Side-chain replacements in a minibinder against Bacillus anthracis ribonuclease HIII

The target is the RNase H type-2 domain of ribonuclease HIII from Bacillus anthracis.

Target sequence: MSIVGSDEVGTGDFFGPMTVVAVYVDAKQIPLLKELGVKDSKNLNDEQITAIAKQLLHVVPYSSLVLHNEKYNELFDKGNNQGKLKALLHNKAITNLLAKIAPTKPEGVLIDQFTQPDTYYKYLAKQKQVQRENVYFATKGESVHLAVAAASILARYSFVKQFNELSKKAGMPLPKGAGKQVDIAAAKLIQKLGKERLPEFVKLHFANTEKAFRLLK

Starting binder sequence: MIKIKFDEETKQIVREALAEAKAKTGEGLALAFAAAFIRRYSAKQKDDPLDNDPLKEGSIQRVFFELGSKGLAEVAKAFVKNVE

All structures and binding effects here are computed predictions rather than measurements.

1. Where I38->F, D51->W and L55->E are made, the binder's predicted affinity falls sharply. Originally, I38 in helix 2 rests against target L36, Q55 and V59. In the following loop, D51 hydrogen-bonds through its backbone to target Y62, and L55 meets target P61 and K100. The variant cannot be placed reliably, so its contacts explain nothing, though added bulk or a charge replacing leucine could be responsible. The starting design remains the running best.

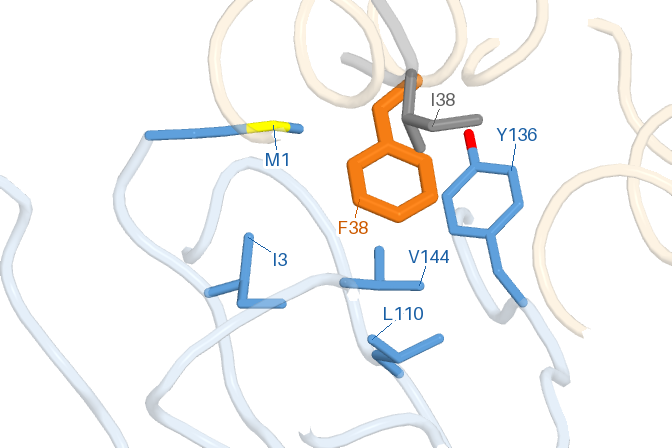
I38->F near target M1, I3, L110, Y136 and V144, with the old binder overlaid on the new pose, the old side chain gray, the new one orange and target residues blue. These views use one predicted model apiece and draw its polar contacts as dashes; the text follows the consensus of the predictions, so the two can differ.

2. When introduced into the binder, Q61->R slightly improves predicted binding. This helix 3 residue keeps its backbone hydrogen bond with target H58 and gives up bonds to the backbone of target L57 and V60, while its packing spreads from target H58 and V60 to include V59 and Y62. Arginine's longer side chain may cover this patch a little better. R61 is carried forward.

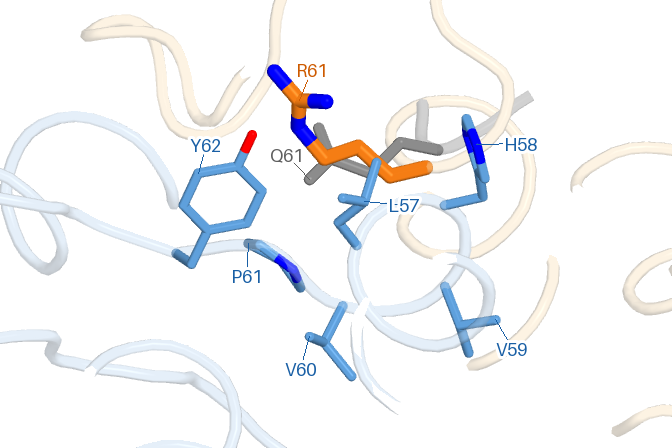
Q61->R beside the target stretch from L57 to Y62.

3. Predicted affinity after P54->Y, R61->M and F65->Q: reduced. Binder Y54 finds hydrogen bonds to the backbone of target K100 and I101, but M61 loses the bond with target H58. In helix 3, F65 lies against target Y24, P61, I101 and T104, whereas glutamine reaches only Y24 and P61. A polar amide probably suits this largely nonpolar patch less well, although the round does not isolate it. The running best stands.

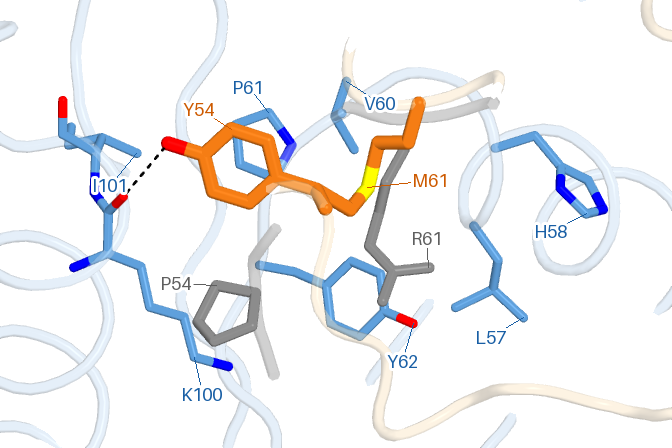
R61->M and P54->Y with target H58, V60, P61, Y62, K100 and I101.

4. According to the structural model, L29->A, D53->S, P54->S and E57->D together decrease binding. In the binder's loop, S53 cannot maintain the aspartate's salt bridge to target K100, and S54 loses the proline's contacts with target Y62, S63, L97 and K100. Binder positions 29 and 57 have no lasting target contact either way. The lost charge pair is one plausible cause, and nothing is kept.

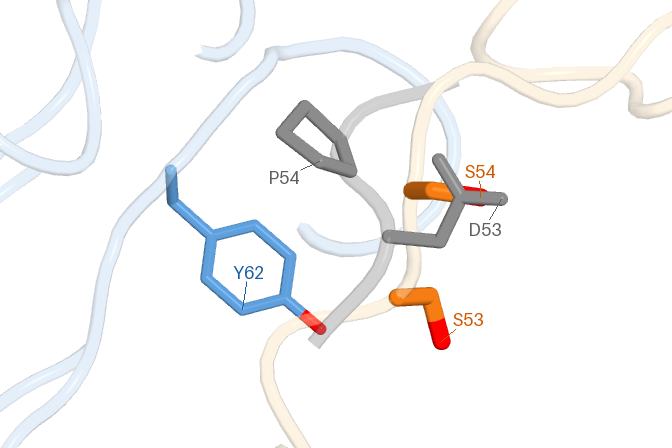
P54->S and D53->S near target Y62, with the old binder overlaid on the new pose.

5. Where S42->A and P54->S are made, predicted affinity climbs slightly. Alanine in helix 2 touches target Q55 just as serine does, and may favor the helix. S54 again gives up the proline's contacts, while binder D48 now lies against target Y157 and K161. Serine at 54 is thus tolerable here, which shifts suspicion in round 4 toward the other replacements. Both changes join the running best.

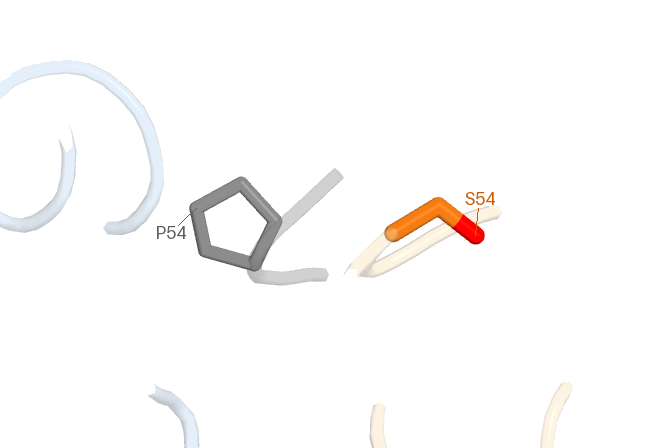
P54->S, with the old binder overlaid on the new pose and no target residue near enough to draw.

6. When introduced together, P49->E, D53->S and R62->K impair predicted binding. The binder's loop residue P49 sits against target L57 and H58, its backbone hydrogen-bonded to target Y62; glutamate trades all this for a salt bridge to target K161. S53 again forfeits the bridge to target K100, and binder position 62 makes no stable contact. The new charge pair apparently cannot repay those losses, and the running best is unchanged.

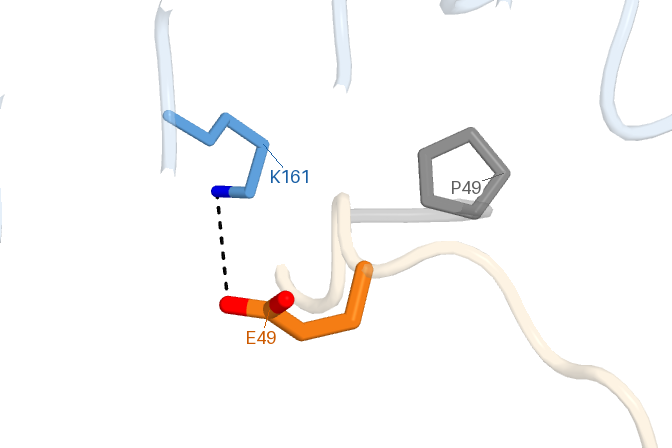
P49->E and target K161, with the old binder overlaid on the new pose.

7. Expected affinity after A19->E, R62->Y, V63->A and S69->P: slightly improved. Of these, only position 69 in helix 3 engages the target, with serine grazing target D26 and K28 and proline settling against Q29 and L32. That packing may help, but so might indirect effects of the other replacements. All four are carried forward.

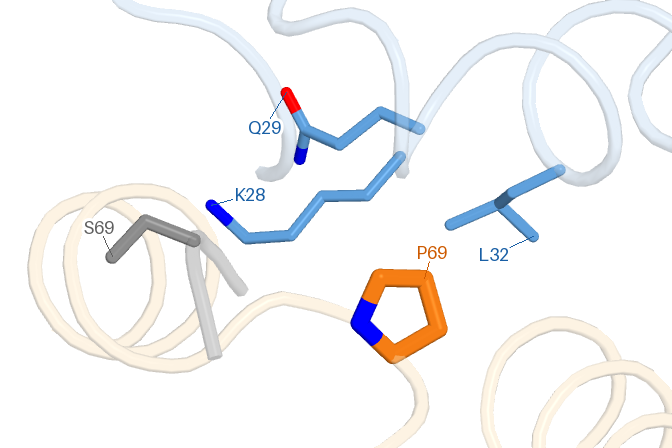
S69->P near target K28, Q29 and L32, with the old binder overlaid on the new pose.

8. According to the structural model, F6->L, E57->P and A76->Q slightly increase binding. These positions, two in loops and one in helix 4, have no consistent target contact before or after. Elsewhere, binder A35 meets target E35, binder L72 meets target L32, and binder P69 shifts to target D26. A small change in how the binder sits could explain the gain. This becomes the running best.

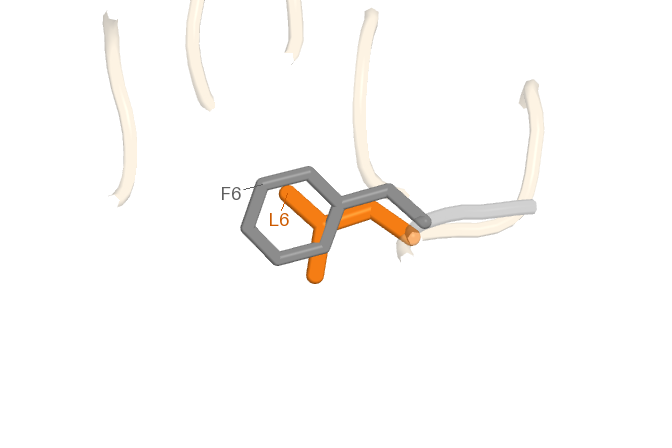
F6->L, with no target residue near enough to draw.

9. Where R39->N, R61->F and G68->K are made, predicted affinity drops steeply. K68 in helix 3 gains a salt bridge to target D26 and hydrogen bonds to target Y24 and T104, where glycine hardly meets the surface. F61 still covers target H58 and V60 but loses arginine's bond to the backbone of target L57, while binder position 39 remains marginal. Lysine may intrude on the patch used by binder F65, or a ring may suit position 61 poorly. Despite the new polar contacts, the set is dropped.

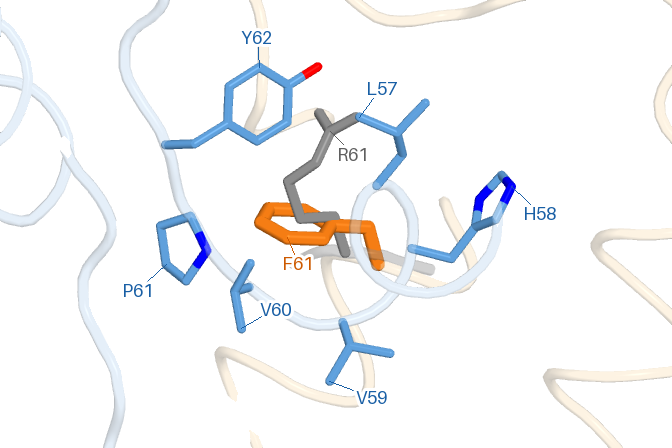
R61->F beside target residues L57 through Y62.

10. When introduced into the running best, A42->V and F65->R severely impair modelled binding. Valine reaches beyond target Q55 to K54 and H58. Arginine leaves the patch formed by target Y24, P61, I101 and T104, and only brushes Q29 and V59. Losing the phenyl ring's packing is a likely cause, although the branched valine may also displace helix 2, where binder A34 and I38 lose contacts. Neither replacement is kept.

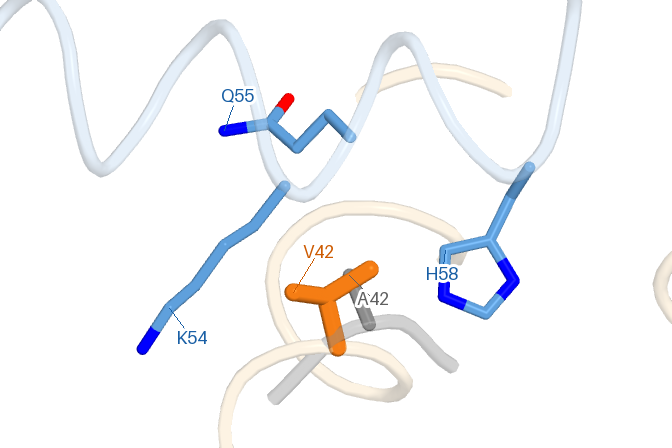
A42->V with target K54, Q55 and H58.

11. Computed affinity after G28->E and D47->Y: improved. Neither position holds a steady contact with the target before or after, so contacts do not explain the result. Replacing glycine could stabilize helix 2, and removing an aspartate could ease repulsion within the binder's acidic loop, but both ideas are conjecture. The pair is carried forward.

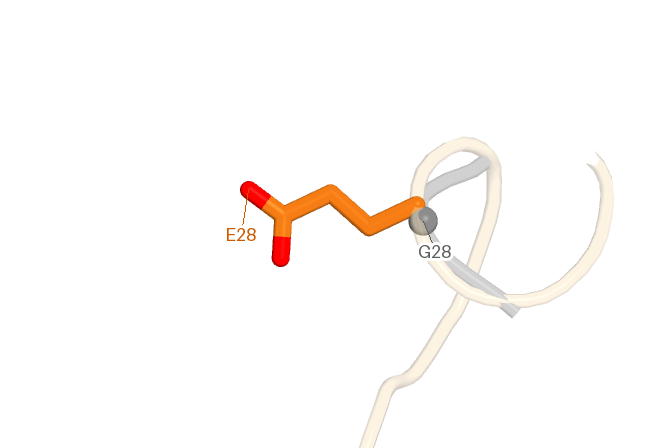
G28->E, with no target residue close enough to show.

12. According to the structural model, A42->S and R61->Q decrease binding. Both restore starting residues. Serine touches target K54 as well as Q55, while glutamine loses target Y62 and bonds to the backbone of target V60 instead of L57. Binder D48 also lets go of target Y157. Serine's weaker helix preference or glutamine's shorter reach could contribute, and the running best stays.

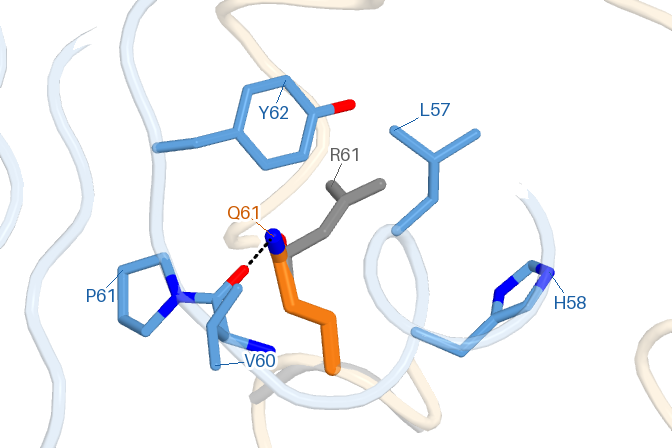
R61->Q with target L57, H58, V60, P61 and Y62.

13. Where R61->Q and F65->Y are made, predicted affinity falls a long way. Binder Q61 now engages only target H58. Tyrosine adds just a hydroxyl to binder F65, yet loses target Y24, I101 and T104, retaining only P61. Together with rounds 3 and 10, this suggests the patch prefers a plain nonpolar ring, though F65 is never replaced alone in these rounds. Both changes are discarded.

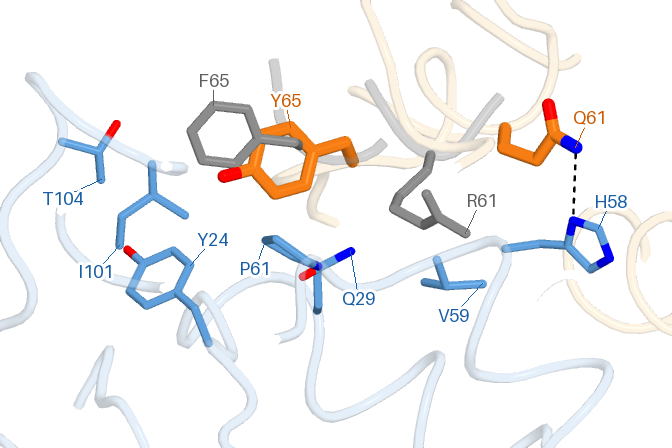
F65->Y and R61->Q with target Y24, H58, P61, I101 and T104.

14. When introduced alone, L55->Q greatly impairs predicted binding. This loop leucine nestles against target P61, K100 and I101; glutamine exchanges that packing for a hydrogen bond to K100. Binder P49 and L50 also lose their backbone bonds to target Y62. The loss belongs to this one replacement, and it suggests that leucine is a hydrophobic anchor positioning the rest of the loop. The running best keeps L55.

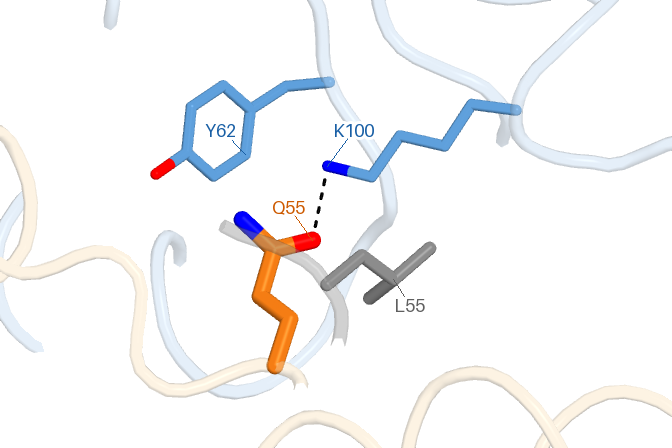
L55->Q near target Y62 and K100, with the old binder overlaid on the new pose.

15. Predicted affinity after I38->T, R39->Q, Y41->N and P69->Y: essentially unchanged. In helix 2, threonine preserves isoleucine's contacts with target L36, Q55 and V59, perhaps because it branches similarly, and Q39 settles against target Q55. Binder N41 loosens the contact with target H58, as Y69 does with target D26. These positions may be tolerant, or gains and losses may cancel. None is carried forward.

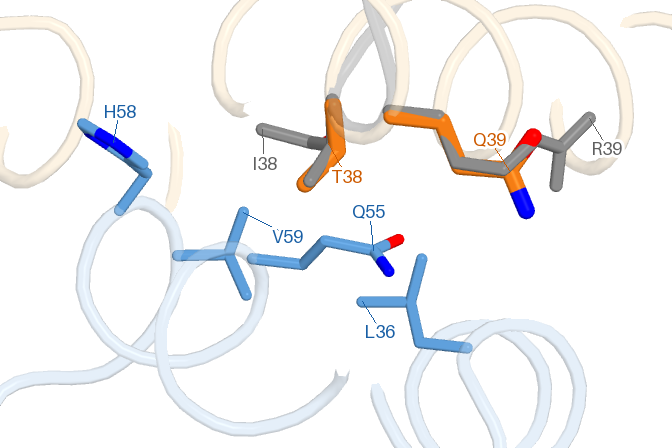
I38->T and R39->Q with target L36, Q55, H58 and V59.

16. According to the structural model, A34->L, D48->L, P49->Y and N52->I decrease binding dramatically. In the running best, A34 of helix 2 touches target L32, D48 bonds to target Y157 and K161, and the backbones of P49 and N52 bond to target Y62. The variant's contacts are unknown. Leucine cannot make aspartate's salt bridge, and the loop may change shape, but the cause stays open. The set is not kept.

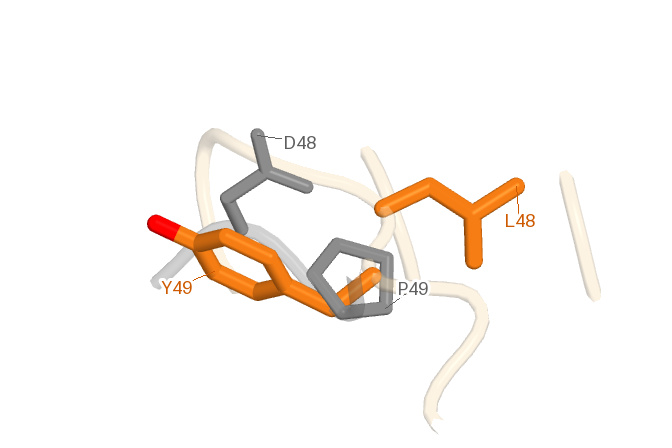
P49->Y and D48->L, with the old binder overlaid on the new pose and no target residue near enough to draw.

17. Where E28->G and P49->Y are made, expected affinity declines. Binder Y49 loses proline's packing against target K54, L57 and H58 and its backbone bond to target Y62. Binder Y47 moves onto target K54 and L57, while D48 loses its bonds to target Y157 and K161, suggesting a rearranged loop. G28 stays off the target but undoes part of round 11, so it may share the blame. The running best holds.

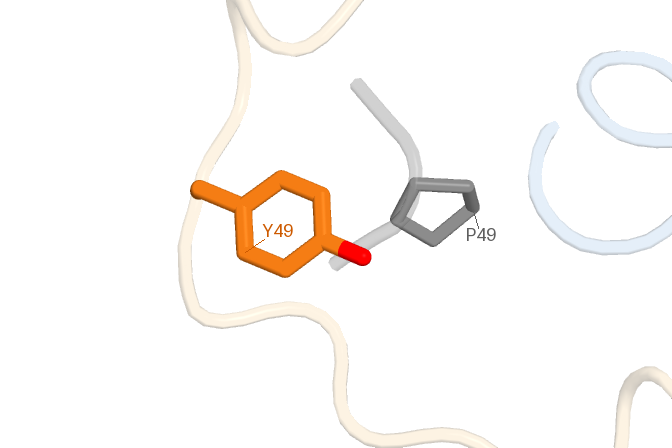
P49->Y, with the old binder overlaid on the new pose and no target residue close enough to show.

18. When introduced together, R61->N and P69->S have little effect on predicted binding. Asparagine loses arginine's packing against target V60 and Y62 but hydrogen-bonds with the target backbone at L57, H58 and V60. Serine only skims target D26 and K28, and binder R39 gains a salt bridge to target E35. These polar contacts may offset the lost packing. The running best is retained.

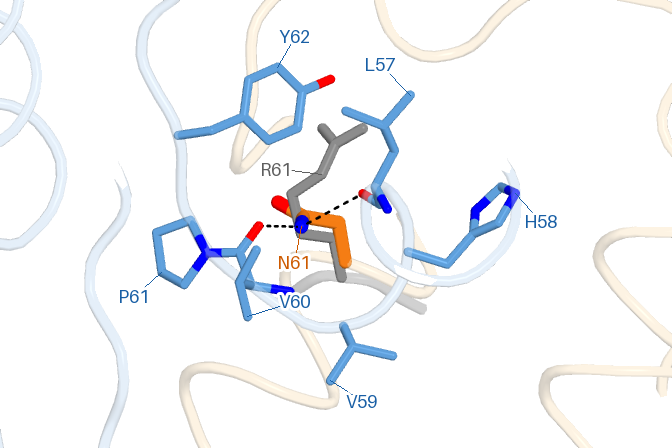
R61->N beside target residues L57 through Y62.

19. Computed affinity after R61->Q and P69->S: about the same. Glutamine stays against target H58 and V60, loses Y62, and bonds to the backbone of V60 in place of L57. Serine again loosens the contact with target D26. Arginine's advantage therefore seems small, pointing toward A42->S in round 12 and F65->Y in round 13, unless S69 compensates here. Neither replacement is adopted.

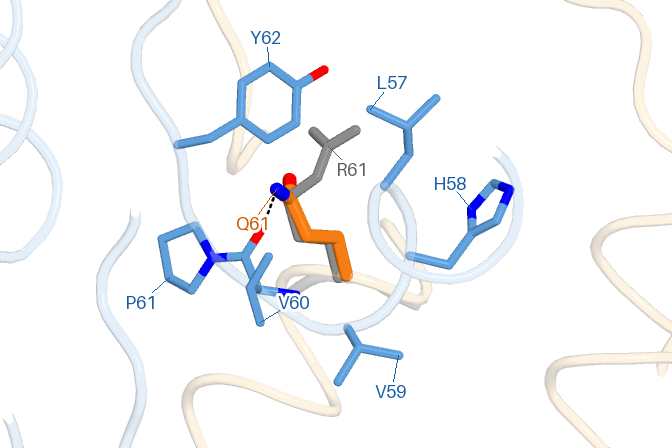
R61->Q beside target residues L57 through Y62.

The best design overall is the one from round 11, which has a confidently modelled interface and is predicted to bind far better than the start. It carries F6->L, A19->E, G28->E, S42->A, D47->Y, P54->S, E57->P, Q61->R, R62->Y, V63->A, S69->P and A76->Q.

Final binder sequence: MIKIKLDEETKQIVREALEEAKAKTGEELALAFAAAFIRRYAAKQKYDPLDNDSLKPGSIRYAFFELGPKGLAEVQKAFVKNVE

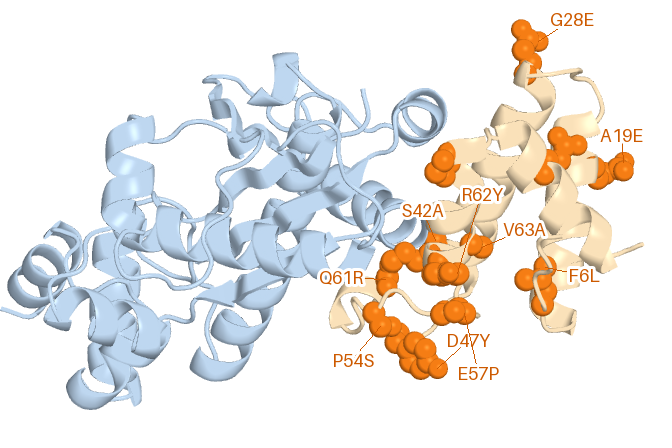
The final complex, with the target pale blue, the binder pale orange and side chains that differ from the start as orange spheres.

The predictions favor a binder that keeps nonpolar side chains around target P61 and I101. Leucine at binder position 55 has the cleanest support, from a single replacement. Phenylalanine at 65 is also favored, since every set with glutamine, arginine or tyrosine there fares worse. Beside them, binder position 61 appears to suit a polar side chain that can hydrogen-bond to the target backbone around L57 and V60. Arginine has a slight edge, glutamine and asparagine are workable, and methionine and phenylalanine appear only in losing sets.

In the binder's loop, the favored arrangement has acidic D48 and D53 facing target K161 and K100, proline at 49, and backbone hydrogen bonds to target Y62, although this evidence comes from combined replacements. Helix 2 lies along target L32, L36 and Q55, with a small alanine preferred at binder position 42 and some latitude at 38, 39 and 41. Binder L31, L50 and F64 add nonpolar packing but are untested. Replacements away from the interface also deserve attention, as G28->E with D47->Y gives the clearest predicted gain.

The predictions argue against putting polar groups at binder positions 55 and 65, removing the loop's salt bridges or P49, and giving up snug hydrophobic packing for a new hydrogen bond or charge pair.